Target, a DUF1330 domain-containing protein from a Leptospiraceae bacterium: MFMLYILVKLRIHADRLSEFEEYEERALSILRKHGGNLLYRLRPAREARTNNAHGFLDAEQNTEMITEIHLLHFPDYDSFQRYGQCPEKERLQAERDLIIAHTDIQLCNALQRPPF

Starting nanobody, numbered sequentially along the chain: QVQLVESGGGLVQAGGSLRLSCAASGRTSSLRIMGWFRQAQGKEREFVATIKWSDGSTYYTNSVKGRFTISRDDATNTVYLQMNSLKPEDTAIYYCAATSFELSDGLQPPELFFYWGQGTQVTVSS

Modelled complex:
């Protein structure tokens, strides 16, 4: 039985973080119904300023993004596939598009660690 | 459910051209990326090209850049792959694929695509 680990990097519109928290609660409920788990929800310890490398933000272009890194787990690919195809997740897609600017997904293998 | 139907494969001489089509039907409003993968005999399925629905951005594997063009028709939920300057190495079964995931650039692993066509054979003779 292969477990799937999925590393997700999200770029979230900074001015929509409260909407993201409400969205994420619903998204996680759907994930769990299909056997998925959010193992870690992380933010980088430092967040680089991407819009203004010269020290000041332009007030008319005051858009920043927040990075989050999520580690997801599914017991097998069939569960992941059912999640990816489920109508509930698909119904959230339009809302997600307004909140999350970029998503990178990597399927990961777990490496065996030394016993300690 | 989403159904993908490919057409346009066939036999062609090296240096020739083919145009593949893929029509999507069913529950298509959640789709975010459509594209093409291929599988040569004895090899794993590999990414060829994708197009994002949100902004029309296109992505290609290195071996087809400059020769293949992916495009879409929003009115019919159809994507096309124009394949020019075909080489024997392009011989494969070509699969249309789609996903509801919003993916950035880079490699597009087939495990992230949940809807697949049945495939169409492209054979390039020397």
């Amino acid at each position: 039985m292969f477990m799937l680990y999925i590393l997700v990097k999200l770029r979230i519109h900074a001015d929509r973080l409260s909407e993201f928290e409400e969205y994420e609660e619903r998204a996680l409920s759907i994930l769990r119904k299909h056997g998925g788990n959010l193992l870690y929800r992380l933010r980088p310890a430092r967040e680089a300023r991407t819009n203004n490398a010269h020290g000041f933000l332009d007030a008319e272009q005051n858009t920043e993004m927040i990075t989050e890194i999520h580690l997801l787990h599914f017991p097998d690919y069939d569960s992941f596939q059912r999640y990816g195809q489920c109508p509930e997740k698909e119904r959230l897609q339009a809302e997600r598009d307004l909140i999350i600017a970029h998503t990178d997904i990597q399927l990961c293998n777990a490496l065996q660690r030394p016993p300690f | 459910q989403v159904q993908l139907v490919e057409s346009g494969g066939g036999l062609v001489q090296a240096g020739g051209s083919l145009r593949l089509s893929c029509a999507a039907s069913g529950r298509t409003s959640s789709l975010r990326i459509m594209g093409w993968f291929r599988q040569a005999q004895g090899k794993e399925r590999e990414f060829v090209a994708t197009i994002k629905w949100s902004d029309g951005s296109t992505y290609y594997t290195n071996s087809v850049k400059g020769r293949f063009t992916i495009s879409r028709d929003d009115a019919t939920n159809t994507v096309y792959l124009q394949m020019n300057s075909l080489k024997p190495e392009d011989t494969a079964i070509y699969y249309c694929a789609a996903t509801s995931f919003e993916l950035s650039d880079g490699l597009q692993p087939p495990e992230l695509f949940f809807y697949w066509g049945q495939g169409t054979q492209v054979t390039v003779s020397s």

All structures and binding effects described here were computed, not measured.

## Variant 1: S100→I

In the binder's CDR3, S100 hydrogen-bonded to target K89 and the G84 backbone. With S100→I, the binder was predicted to bind less strongly, and the parent sequence was kept. The variant could not be placed reliably, but losing the hydroxyl was a plausible cause.

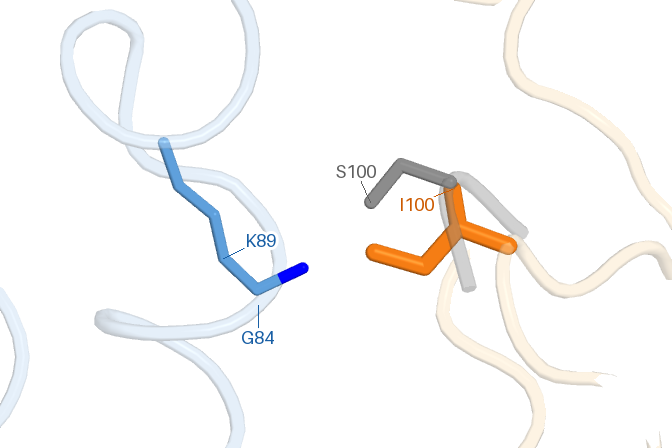
S100→I by target G84 and K89, with the old side chain gray, the new one orange and target residues blue. Dashes in these pictures mark polar contacts in a single prediction; the description keeps to bonds found in a majority of the models.

## Variant 2: S100→F + F114→W

Binder S100 bonded to target G84 and K89, while binder F114 lay against target F80, Q81, G84 and Q85, its backbone hydrogen-bonded to Q85. Compared with the parent sequence, the pair produced far looser predicted binding and was discarded. No dependable pose emerged; either larger ring may have crowded this helix.

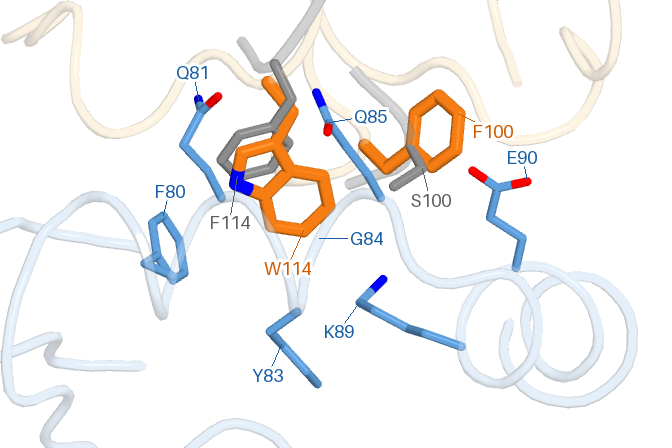
S100→F + F114→W among target F80, Q81, G84, Q85 and K89.

## Variant 3: L103→D

Binder L103 rested against I105 on a target strand. The L103→D variant was a keeper, predicted to bind better, and became the parent sequence.

D103 hydrogen-bonded to the target I105 backbone, which probably outweighed sitting near the negative target D104. Binder F101 also gained contact with target Y83, and binder S104 switched its hydrogen bond from target D104 to H102.

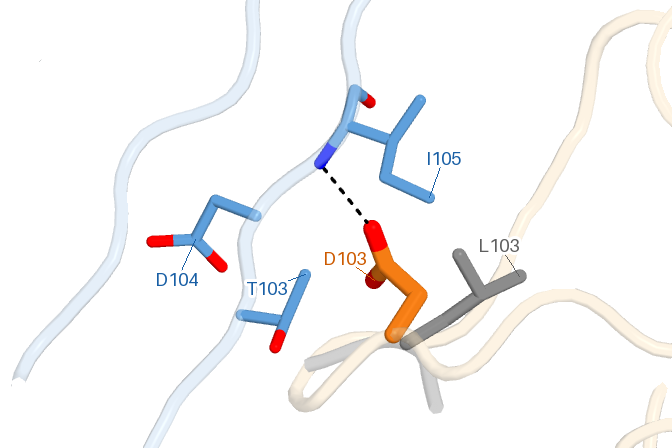
L103→D beside target T103, D104 and I105.

## Variant 4: L112→F + F114→R

Binder L112 made hydrophobic contact with target F80 and I105, and binder F114 covered the helix around target G84. With both mutations in place, the binder was expected to bind far worse, so neither was kept. The model gave no trustworthy pose. Crowding at 112 or a charge replacing the ring at 114 could have been responsible.

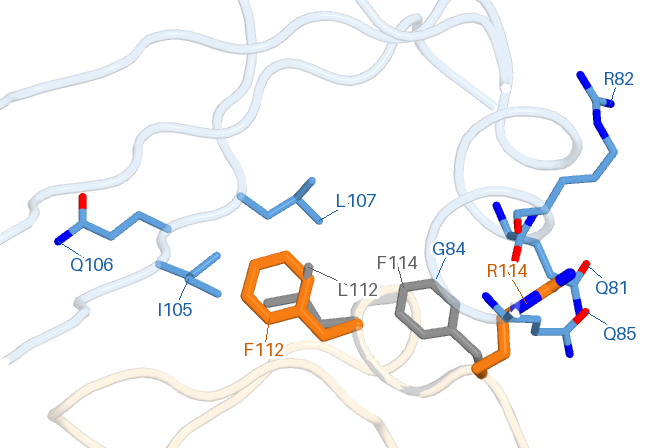
L112→F + F114→R, laid onto the parent sequence's pose, near target Q81, G84, Q85, I105 and L107.

## Variant 5: F101→Y

Binder F101 nestled among target F80, Y83, G84, K89 and I105. When F101→Y was introduced, the predicted verdict was a large impairment, and the parent sequence stood.

Y101 retained only F80, K89 and I105, and binder R27, D103 and S104 each lost a hydrogen bond. The added hydroxyl may have fitted poorly in this largely nonpolar site and displaced the loops.

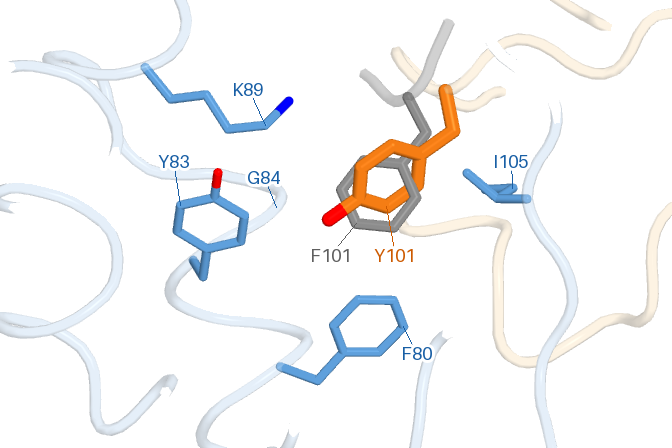
F101→Y among target F80, Y83, G84, K89 and I105.

## Variant 6: S100→T + D105→N

Binder S100 bonded to the target G84 backbone, and binder D105 sat near the like charge of target D104. So mutated, the binder was predicted to bind more strongly, and both changes entered the parent sequence.

T100 preserved the bond and N105 only grazed D104, while binder S104 lost its bond to target H102. Reduced repulsion was a likely benefit, though it could not be separated from the effect of threonine's extra methyl.

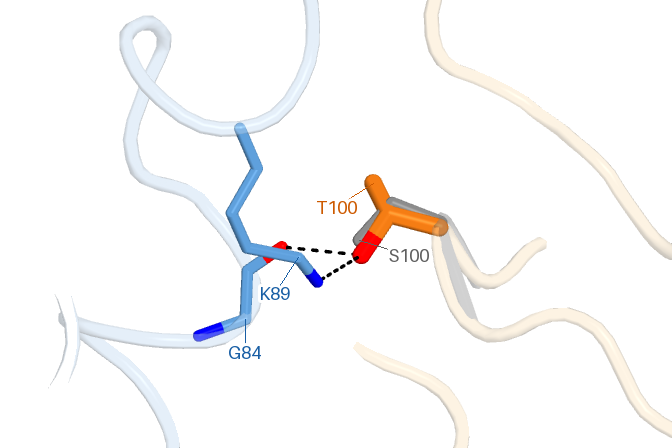
S100→T beside target G84 and K89.

## Variant 7: F114→W + Y115→M

Binder F114 lay along the target helix, and its neighbor Y115 leaned on target Q85. Relative to the parent sequence, these mutations gave much looser computed binding and were dropped.

W114 reached target Y77 but lost the backbone bond to Q85, and M115 made no lasting contact. Binder Q1 and R27 also lost bonds to Q85, suggesting that the arrangement around this target residue had been disturbed.

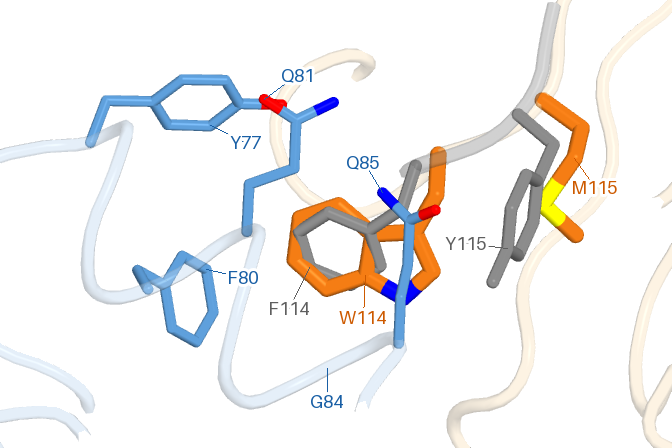
F114→W + Y115→M near target Y77, F80, Q81, G84 and Q85.

## Variant 8: D103→S + L107→V

Binder D103 bonded to the backbone of target I105, a residue that binder L107 just brushed. This variant was a drop, predicted to bind far worse.

S103 merely skimmed target T103 and D104, V107 had no stable contact, and binder Q1 lost its bond to target Q85. Serine was perhaps too short to reach the I105 backbone, although valine may have contributed.

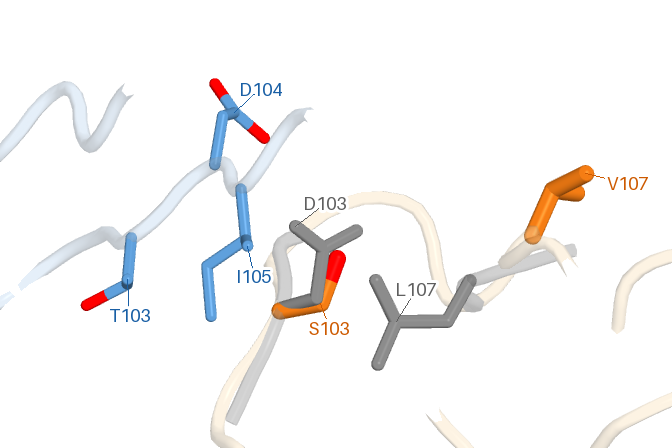
D103→S + L107→V along target T103, D104 and I105.

## Variant 9: F114→W

Binder F114, against target F80, Q81, G84 and Q85, was now mutated alone. With tryptophan in place, the binder was modelled as binding far worse, and phenylalanine stayed.

W114 kept those partners and the backbone bond, so its own contacts did not explain the result. Binder Q1 lost its bond to target Q85, and binder R27 its packing against target E90, hinting that the larger ring shifted the binder.

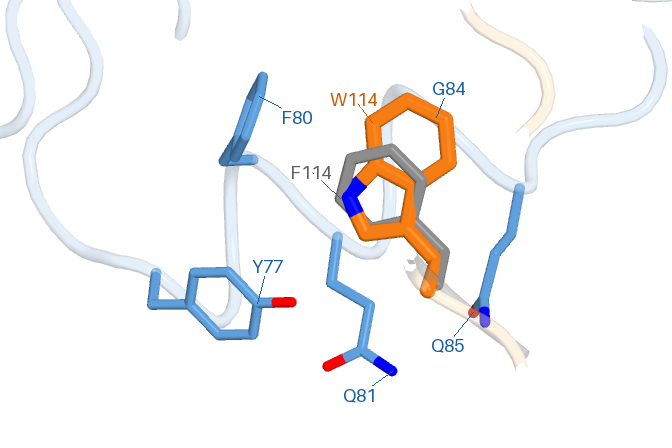
F114→W against target Y77, F80, Q81, G84 and Q85.

## Variant 10: R32→K + D103→F

In CDR1, binder R32 touched target Q93 and formed a salt bridge with D97; binder D103 held the target I105 backbone. The computed verdict on the pair was severe impairment, and it was set aside.

K32 reproduced arginine's contacts. F103 lay against I105 without the hydrogen bond, and binder S104 lost a bond to the target T103 backbone, although binder L112 gained target L107. Weaker hydrogen bonding along the strand seemed the likelier cause, but neither mutation was isolated.

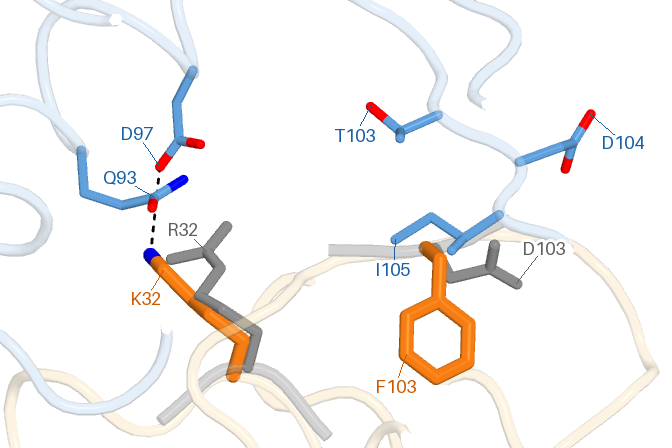
R32→K + D103→F with target Q93, D97, T103, D104 and I105.

## Variant 11: T100→S + S104→N

Binder T100 bonded to the target G84 backbone, and binder S104 held the target T103 backbone through both main chain and side chain. Carrying both mutations, the binder was predicted to bind less strongly, leaving the parent sequence unchanged.

S100 kept its bond. N104 kept the main-chain pairing but turned its side chain to target H102. Either that trade or the missing methyl at 100 could have been costly.

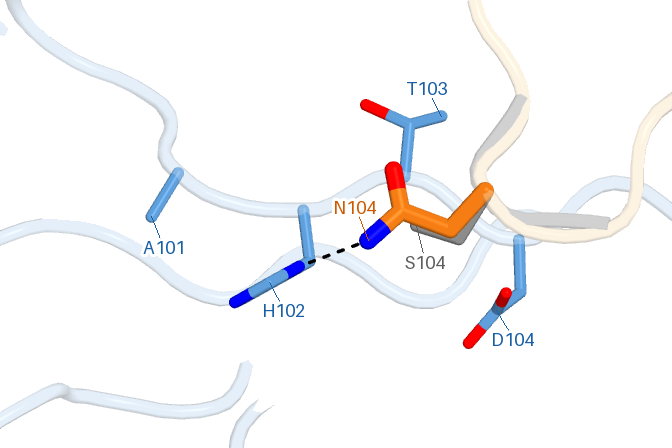
S104→N beside target A101, H102, T103 and D104.

## Variant 12: L107→F

Binder L107 made only glancing contact with target I105. Against the parent sequence, L107→F produced looser predicted binding and was not retained. F107 found no consistent partner, while binder F101 gained contact with target G84. These contacts left the decline unexplained.

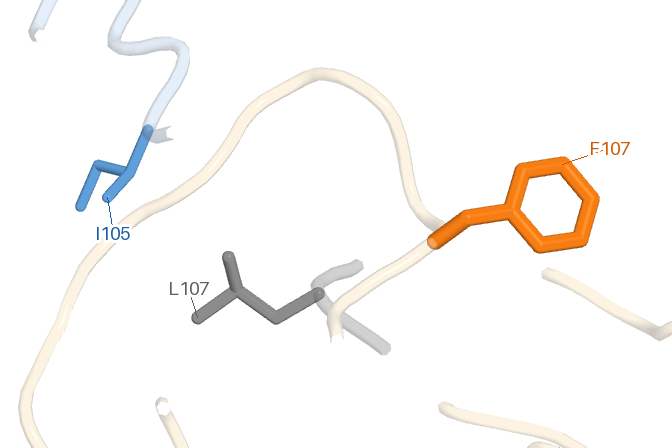
Binder L107→F near target I105.

## Variant 13: R32→Y + F101→L

Binder R32 engaged target Q93 and D97, and binder F101 contacted target F80, Y83, K89 and I105. The variant was a keeper, with better predicted binding, and became the parent sequence.

Y32 lay against Q93 and D97, replacing the salt bridge with a hydrogen bond, and the binder S30 backbone gained a bond to Q93. L101 retained only I105, and binder Q1, E111 and F114 each gave up a contact. A better CDR1 fit may have offset these losses, but the credit could not be divided.

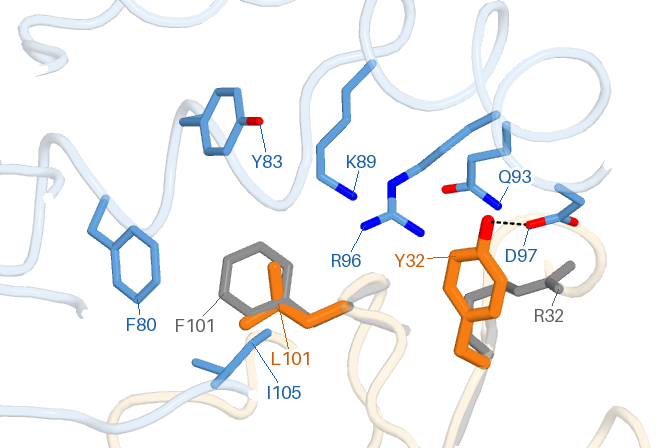
R32→Y + F101→L among target F80, Y83, K89, Q93, D97 and I105.

## Variant 14: S29→Y + L107→Y

Binder S29, in CDR1, hydrogen-bonded to target E90, and binder L107 lightly touched target I105. With two tyrosines in place, the binder was expected to bind worse, and both were dropped.

Y29 kept the bond and added packing against E90, Y107 settled against I105, and binder E102 gained target T103 packing and a salt bridge to target R96. The added contacts did not account for the poorer prediction.

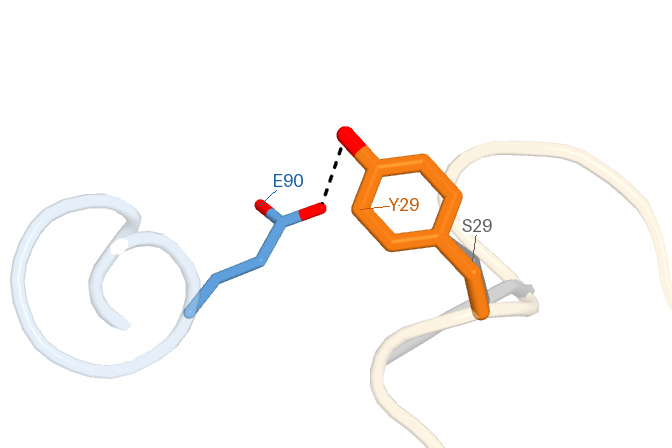
S29→Y beside target E90.

## Variant 15: E102→D + F113→Y

Binder E102 hydrogen-bonded to the backbone and side chain of target T103, while binder F113 scarcely reached target Q81. The predicted verdict was essentially no change, and the parent sequence was retained.

D102 instead formed a salt bridge with target R96, close to the negative D97, and Y113 grazed target Y77. Binder L107 took over packing on target I105 from binder L112, which gained target L107. Gains and losses plausibly cancelled.

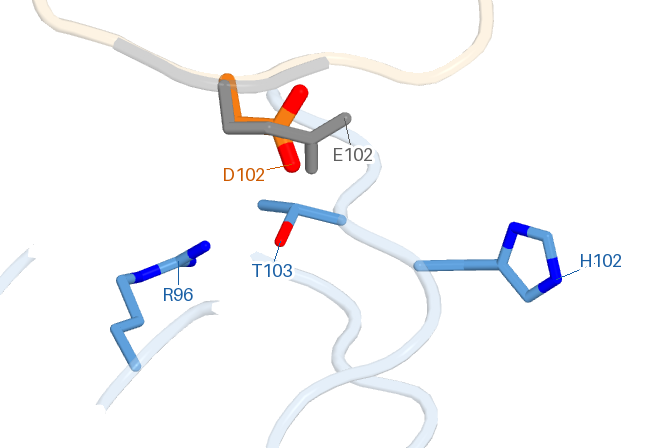
E102→D near target R96, H102 and T103.

## Variant 16: F114→W

Binder F114 now contacted target F80, Q81 and G84, with its backbone still bonded to Q85. Given F114→W in this background, the binder was predicted to bind far less strongly, and the mutation was rejected.

W114 spread onto target Y77 and Q85 but lost the backbone bond, and binder T100 lost a bond to target K89. The larger ring again appeared to disturb nearby interactions.

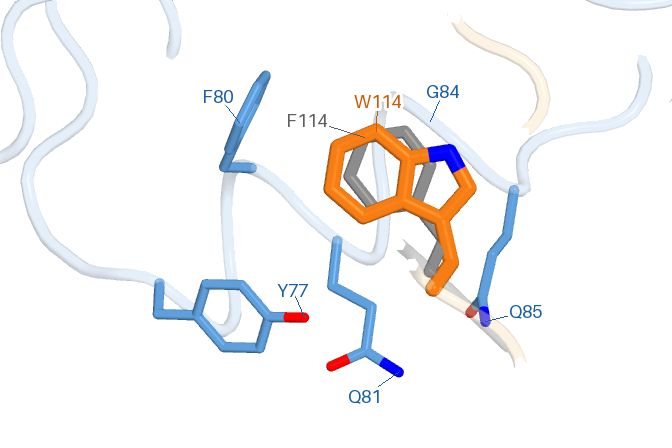
F114→W beside target Y77, F80, Q81, G84 and Q85.

## Final design and what the target favored

The best design was variant 13, carrying R32→Y + S100→T + F101→L + L103→D + D105→N. It was predicted to bind far better than the starting nanobody, with a confidently modelled interface.

Final sequence: QVQLVESGGGLVQAGGSLRLSCAASGRTSSLYIMGWFRQAQGKEREFVATIKWSDGSTYYTNSVKGRFTISRDDATNTVYLQMNSLKPEDTAIYYCAATTLEDSNGLQPPELFFYWGQGTQVTVSS

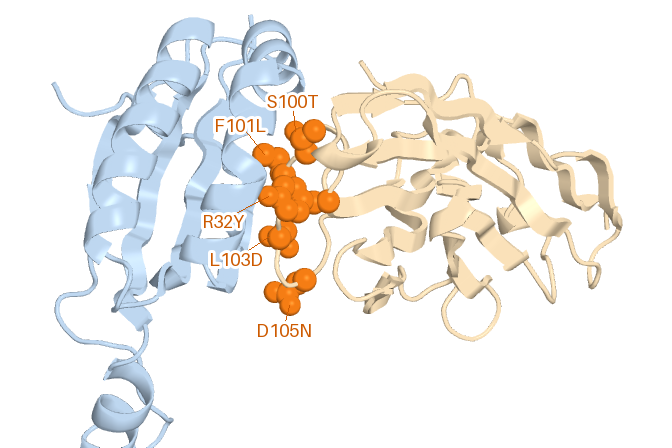
The whole final complex, with the target pale blue, the binder pale orange and side chains that differ from the start as orange spheres.

The predictions favored a CDR3 that bridged the target's helix and strand with moderately sized hydrophobic side chains: F114 against target F80, Q81 and G84, L112 against F80 and I105, and L101 against I105. Around these, they favored a small hydroxyl residue at binder 100 for target G84 and K89, aspartate at 103 and serine at 104 for the strand backbone, and neutral asparagine at 105 beside target D104. In CDR1, R27, S29 and S30 gathered around target E90, while Y32 met target Q93 and D97. Only L103→D improved the prediction on its own; the other retained mutations were supported as pairs.

The predictions argued most consistently against tryptophan at binder 114. They also disfavored tyrosine at 101, bulky nonpolar residues at 100, and every variant that replaced binder D103 or L107. Overall, they favored preserving hydrogen bonds to the target backbone over enlarging side chains for extra contact.